# Shaping a nanobody against a WYL domain protein

The target is a WYL domain-containing protein from Paenibacillus, possibly just one domain of it. The binding site is mostly a surface of beta strands, mixing aromatic, aliphatic and positively charged side chains.

Target sequence: MEAWMQKYKGSMVELIYSDGAERFTKRVVRILSVHGSYVLAYCTERRAVRSFALGGILAYQPLRGRGA

Starting nanobody: QVQLQESGGGLVQPGGSLRLSCAASGLTSSIFSMGWFRQAPGKEREFVAMILRRTDFTDYADSVKGRFTISRDNGKNTVYLQMDSLKPEDTAVYYCAATSSIDVDFYDPDDYKSWGQGTQVTVSS

Backbone model:
């Protein structure tokens, strides 16, 4: 996961994210930086920078279906 | 538990400058991010600026970009907001906020668990 995020730094990606309340959200984000426990990303829906805990990311793929 | 204390607010003419300070105490090593929010009468608290405790990452609301600068001291327990080219629209109570969570929307006040009491900034001729 972390290595994939580093590979796609600067790119638009799609995440399935859980906040631990059994809710899943699809997020389209641009990866800004990758750290050992979190990712900083620009969230397009909120037009804001957000930190995502890596443990909450359930699925990830490049935007528009490019292979990973 | 983290305690925050703001200072540096006051009355200033349009085009003037102020520097706000926020001193953190308590379990300050747990802080992931600190930020400034503001609230004008009758309005909701709105994001102004944020800074991470352990990196140089910062971000700003569009309405203050180029005029406000957030920074921190070497000990990383005090955060500053340098406010230049102040406008009447900047009049508000300014709040310092902190979160220990790495799962955070930096623009959302509900994601910050620790808050100062606020300092009034008034920009008037």

All structures and binding outcomes here come from computation, not measurement. Residues are numbered sequentially along each chain, without an antibody numbering scheme. Each candidate is built on and compared with the template, the best design so far.

## The hydrophobic contacts and Tyr17

At the start, the binder's Phe32 (CDR1) rests on the target's Tyr38 and Ser51, while Leu52 and Phe57 (CDR2) meet the target's Leu40. CDR3, including positions 102 to 107, lies against the target strand bearing Arg50 and Ser51.

Versus the template, the F32W+F57R+Y107R candidate is probably a much weaker binder. No reliable pose emerges. The binder's Phe57 covers the target's Leu32, Leu40 and Val49, a greasy patch likely to suit arginine poorly, though the other edits may contribute.

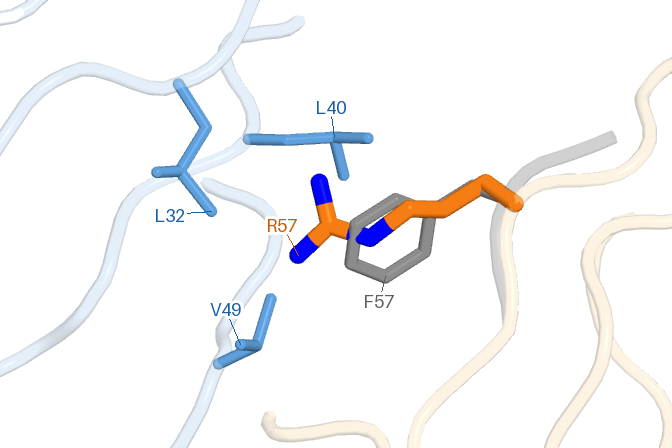
F57R near the target's Leu32, Leu40 and Val49, with the variant laid onto the earlier pose; the old side chain is gray, the new one orange and target residues blue. The close-ups each come from a single predicted structure, whose polar contacts are dashed; only those that persist from model to model count as bonds in the text.

Predicted binding under F57L+D103H is severely impaired, and the binder's placement becomes uncertain. The template's Asp103 hydrogen-bonds to the target's Tyr17 and forms a salt bridge with Arg50. Histidine gives up that negative charge, while leucine removes the ring at binder position 57. Either could matter.

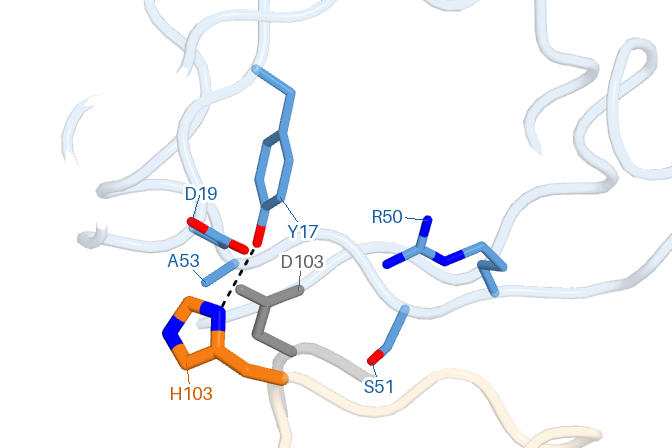
D103H with the target's Tyr17, Asp19 and Arg50.

The computed effect of F57V+F106W+Y107L on binding is a large reduction, again without a dependable pose. The binder's Phe106 lies against the target's Leu40, Val49, Arg50 and Ser51. Tryptophan may crowd this spot, and valine at binder position 57 may leave the same patch underfilled.

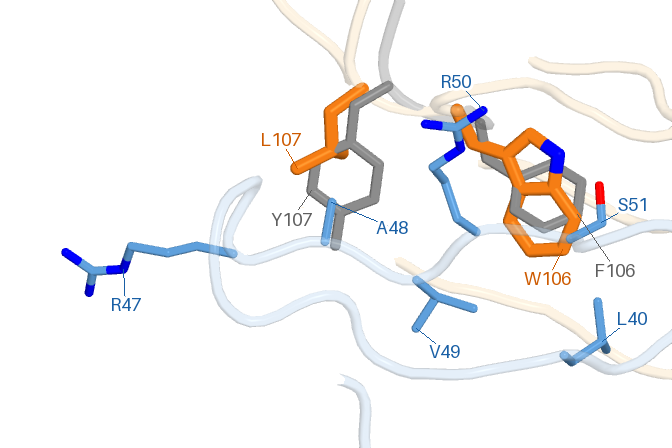
F106W+Y107L with the target's Leu40 and Ala48 through Ser51.

## CDR3 and the edges of the site

Think of D103N+Y107I as a predicted upgrade to binding. The binder's Asn103 keeps its contacts with the target's Tyr17 and trades the Arg50 salt bridge for a hydrogen bond. Ile107 touches the target's Arg46 as well as Ala48, which tyrosine already reached. Elsewhere, the binder's Val104 gains a backbone hydrogen bond to Ser51, and Phe57 leaves Leu32. Neither edit can take sole credit, and both enter the template.

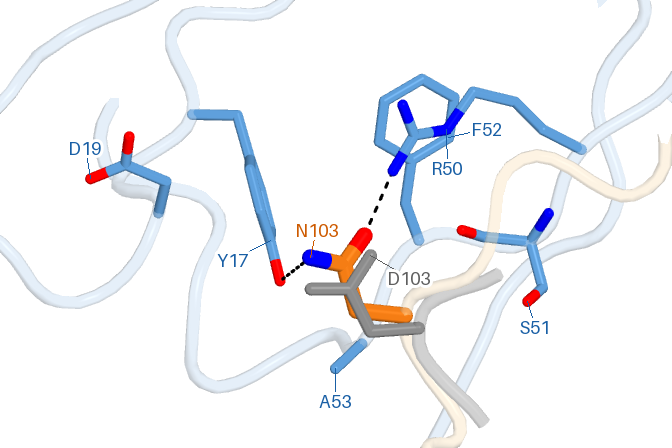
D103N with the target's Tyr17, Asp19 and Arg50.

Relative to the template, I102V+N103D is predicted to favor complex formation. Asp103 restores the salt bridge with the target's Arg50. The smaller Val102 lets go of the target's Ser37 but still meets Tyr38 and Ala53 and keeps its backbone hydrogen bond to Ser51. The extra bond from the binder's Val104 disappears. Recovered charge pairing or a neater fit could explain the gain, and this candidate becomes the template.

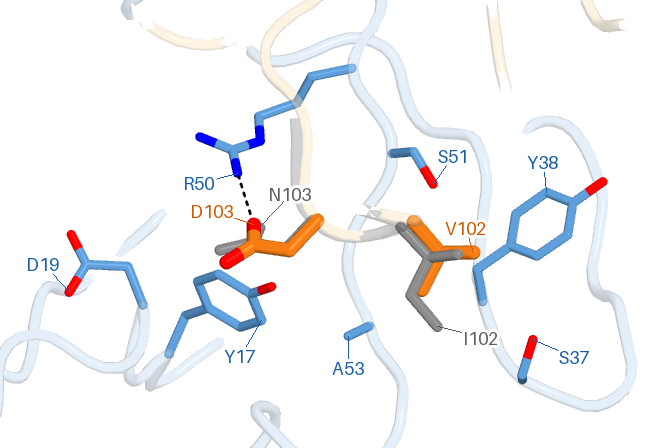
I102V+N103D with the target's Tyr17, Tyr38, Arg50, Ser51 and Ala53.

The S29D+T55V+I107R candidate is probably a stronger binder than the template. In CDR2, Thr55 only grazes the target's Tyr38, whereas Val55 settles against His35, plausibly a useful nonpolar contact. The binder's Arg107 keeps the target's Ala48 but loses Arg46, and binder position 29 makes no lasting contact before or after. The contributions cannot be separated, and all three edits carry forward.

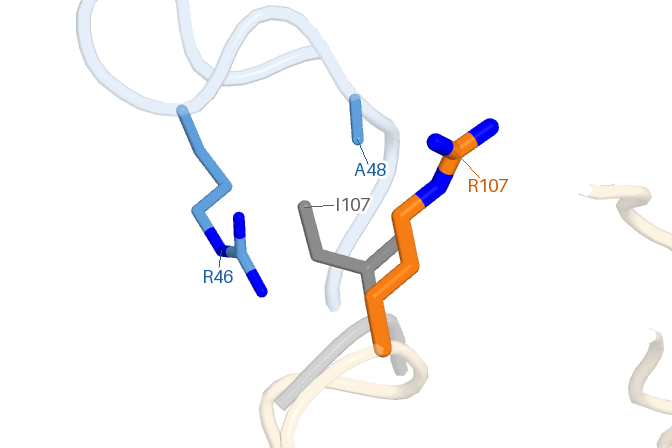
I107R with the target's Arg46 and Ala48.

## The target's arginines and the Ser51 strand

Modelled binding under F57L+D103L+D105G is badly impaired, with no trustworthy pose. The template's Asp103 and Asp105 pair with the target's Arg50 and Arg46, respectively. Leucine and glycine can form neither salt bridge, and the Phe57 ring goes too, so several causes are plausible.

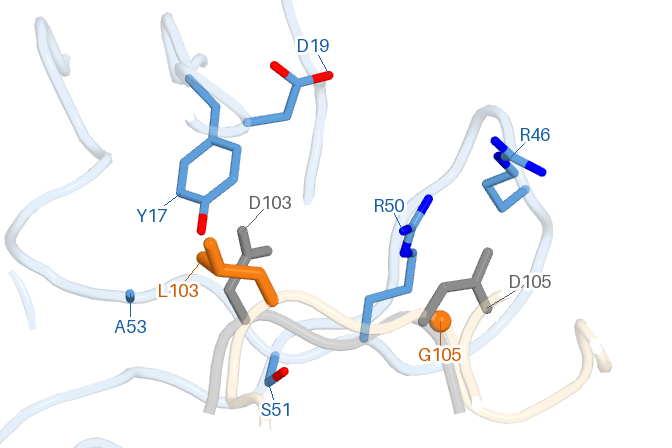
D103L+D105G with the target's Tyr17, Arg46 and Arg50.

The expected effect of F57D+V102P on binding is a steep reduction, and the complex has no well-defined arrangement. Aspartate would put a charge against the target's nonpolar Leu40 and Val49. Proline constrains the binder's backbone and may disturb the hydrogen bond from position 102 to the target's Ser51.

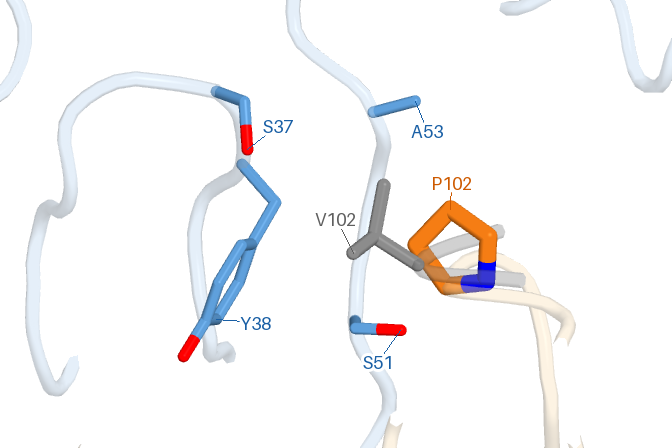
V102P with the target's Ser37, Tyr38, Ser51 and Ala53.

Think of V55T+V104G+F106L as a major downgrade to predicted binding. No convincing pose remains. Thr55 merely restores the starting residue, so suspicion falls more on CDR3. The binder's Val104 pairs backbone to backbone with the target's Ser51, and glycine may loosen that segment, while Leu106 lacks phenylalanine's broad face.

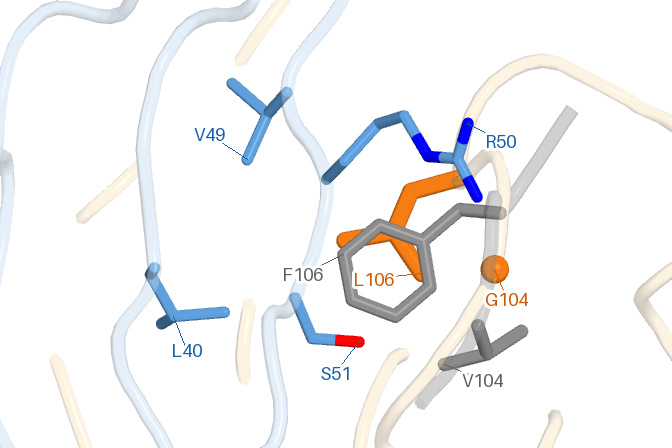
V104G+F106L with the target's Leu40, Val49, Arg50 and Ser51.

Relative to the template, F57G+F106S seems in the modelling to strongly disfavor complex formation. The binder finds no settled position. Both phenylalanines cover the target's Leu40 and Val49, and glycine and serine probably leave too little nonpolar surface to do so.

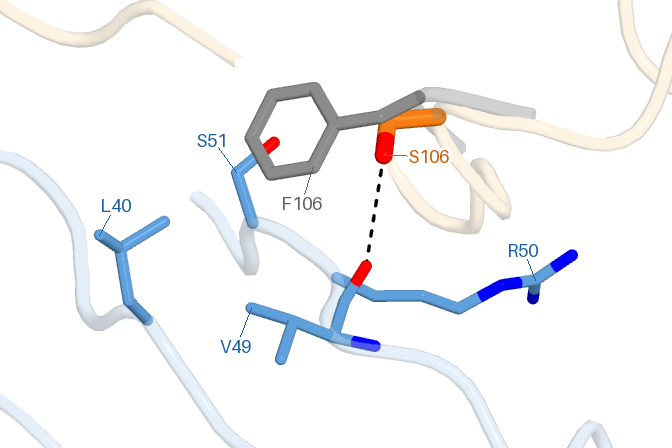
F106S with the target's Leu40, Val49, Arg50 and Ser51.

## Around the target's Tyr38

Versus the template, the F32G+D108Y candidate is probably the weaker binder. Gly32 loses the ring's contacts with the target's Tyr38 and Ser51. In CDR3, Asp108 only brushes the target's Arg46, and Tyr108 makes no steady contact. The binder's Val102 and Val104 gain backbone hydrogen bonds to Ala53 and Ser51, respectively, but these apparently do not make up for the losses.

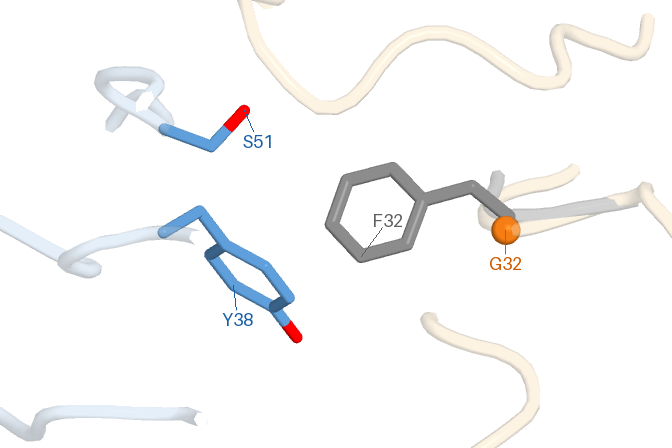
F32G with the target's Tyr38 and Ser51.

Predicted binding under F57Y+V102L+D105L is impaired. The binder's Tyr57 keeps the contacts with the target's Leu40 and Val49. Leu102 adds contact with Ser37 and a backbone bond to Ala53, and Val104 gains one to Ser51. Leu105, however, lies against the target's Arg46 and Arg50 with no salt bridge, and the binder's Arg107 leaves Ala48. The lost charge pair may outweigh the added contacts.

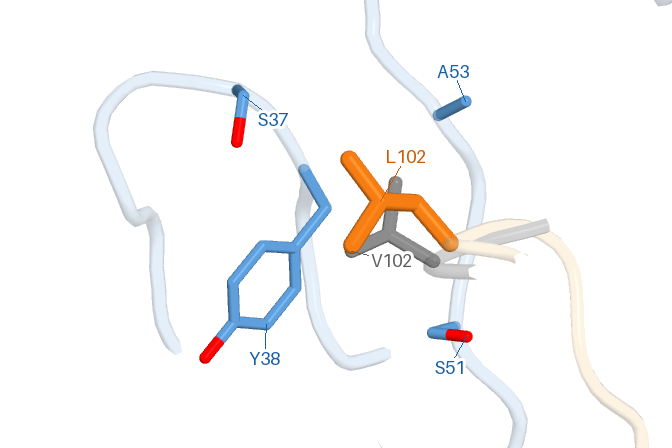
V102L with the target's Ser37, Tyr38, Ser51 and Ala53.

The computed effect of V102M+R107D on binding is a large reduction. The binder's Met102 keeps its contacts with the target's Tyr38 and Ser51 and reaches Ser37, but loses Ala53. Asp107 hardly meets the target's Ala48, where tyrosine, isoleucine and arginine all make contact. The binder's Asp105 even gains a salt bridge with Arg50, so the contacts do not fully explain so large a drop.

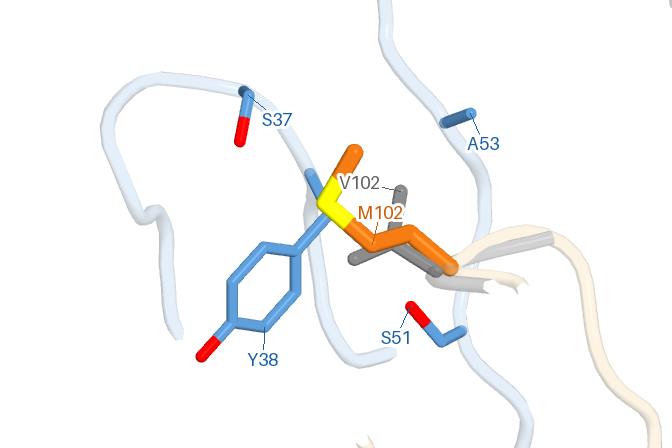
V102M with the target's Ser37, Tyr38, Ser51 and Ala53.

## The surface around the target's Leu40

Think of V55L+F106H as a severe downgrade to expected binding, with no reliable pose. Histidine keeps a ring at binder position 106, but a smaller, more polar one that may suit the target's Leu40 and Val49 poorly. Leu55 could also fit less well than valine against the target's His35.

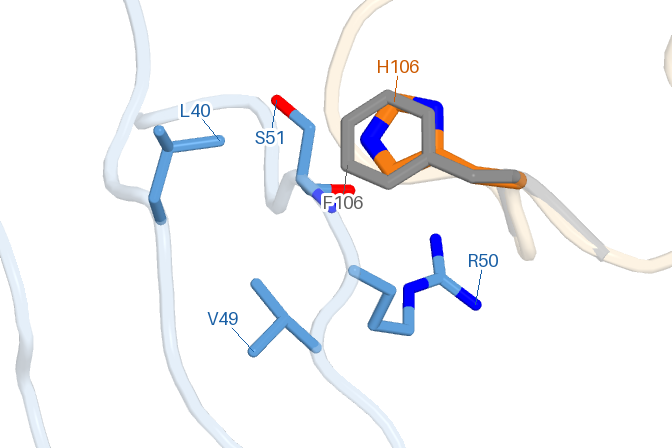
F106H near the target's Leu40, Val49, Arg50 and Ser51, with the variant laid onto the earlier pose.

Relative to the template, L52W+D103N is predicted to strongly disfavor complex formation, leaving the binder's placement unresolved. Asn103 would give up the salt bridge with the target's Arg50, but it appears in an earlier template. The likelier cause is therefore Trp52, which may be too bulky where leucine meets the target's Leu40.

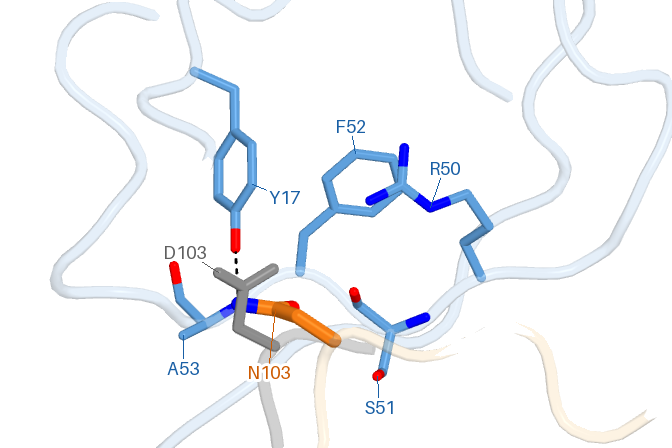
D103N with the target's Tyr17, Arg50 and Ser51.

The F32S+F106L candidate is probably a far weaker binder than the template, and it yields no dependable pose. It removes the rings facing the target's Tyr38 and Leu40. Since the binder keeps a pose with glycine at position 32, Leu106 is the stronger suspect.

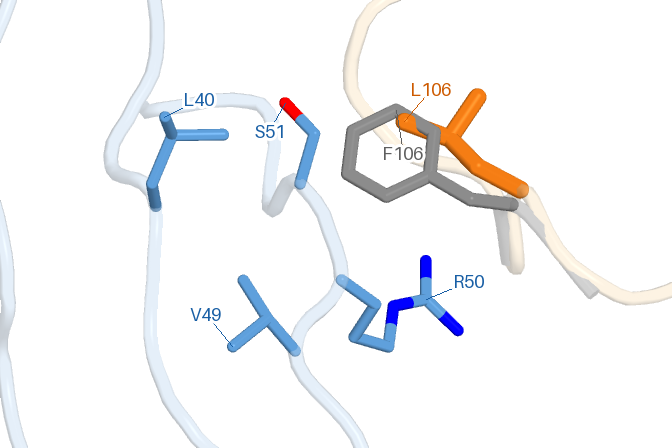
F106L near the target's Leu40, Val49, Arg50 and Ser51, with the variant laid onto the earlier pose.

Modelled binding under F32V+F106Y is greatly impaired, and the pose is again uncertain. The binder's Val32 offers the target's Tyr38 less surface than phenylalanine does. Tyr106 adds only a hydroxyl, but that group may find neither room nor a partner near the target's Leu40 and Val49.

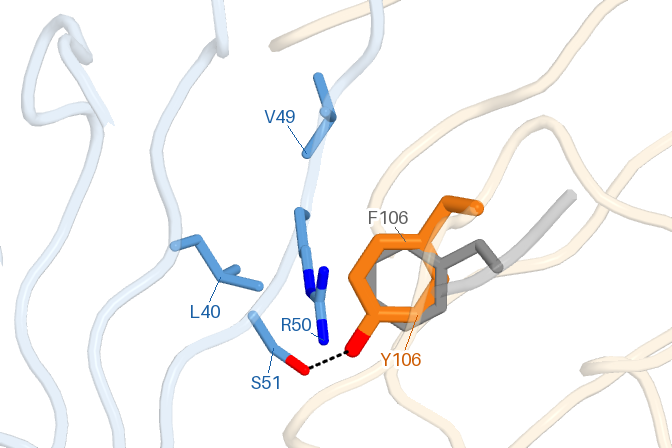
F32V+F106Y is represented here by F106Y, with the target's Leu40, Val49, Arg50 and Ser51.

## The whole interface

The best design overall carries S29D+T55V+I102V+Y107R. It is predicted to bind far better than the starting nanobody, and its interface is modelled with confidence.

Final nanobody: QVQLQESGGGLVQPGGSLRLSCAASGLTDSIFSMGWFRQAPGKEREFVAMILRRVDFTDYADSVKGRFTISRDNGKNTVYLQMDSLKPEDTAVYYCAATSSVDVDFRDPDDYKSWGQGTQVTVSS

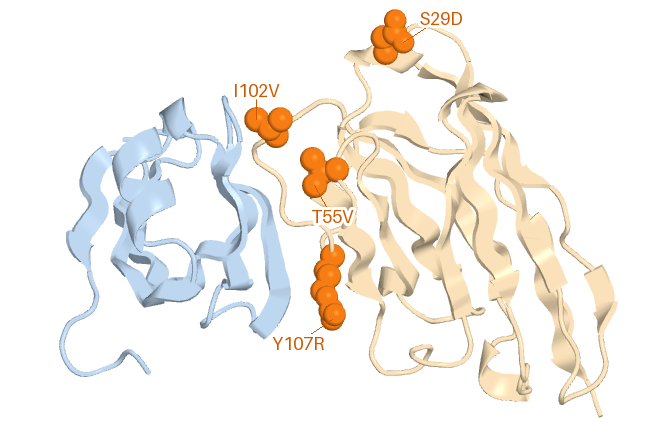
The final complex, with the target pale blue, the binder pale orange and side chains that differ from the start as orange spheres.

The predictions favor a hydrophobic core, with the binder's Phe57 and Phe106 over the target's Leu40 and Val49, and Leu52 alongside. Every candidate that replaces Phe106 loses its reliable pose, as does every replacement of Phe57 except tyrosine. These edits always come with others, so the case rests on a recurring pattern.

Around that core, the predictions favor the binder's Phe32 and a compact Val102 against the target's Tyr38, with the backbone at binder positions 102 and 104 hydrogen-bonded to Ser51. They favor Asp103 facing the target's Tyr17 and Arg50, and Asp105 facing Arg46. At the edges, the binder's Val55 meets His35, and position 107 accepts varied side chains that reach Ala48.

The predictions argue against small or charged replacements in the core, extra bulk at binder position 52, proline or glycine where CDR3 pairs with the target strand, and nonpolar replacements for the aspartates facing the target's arginines.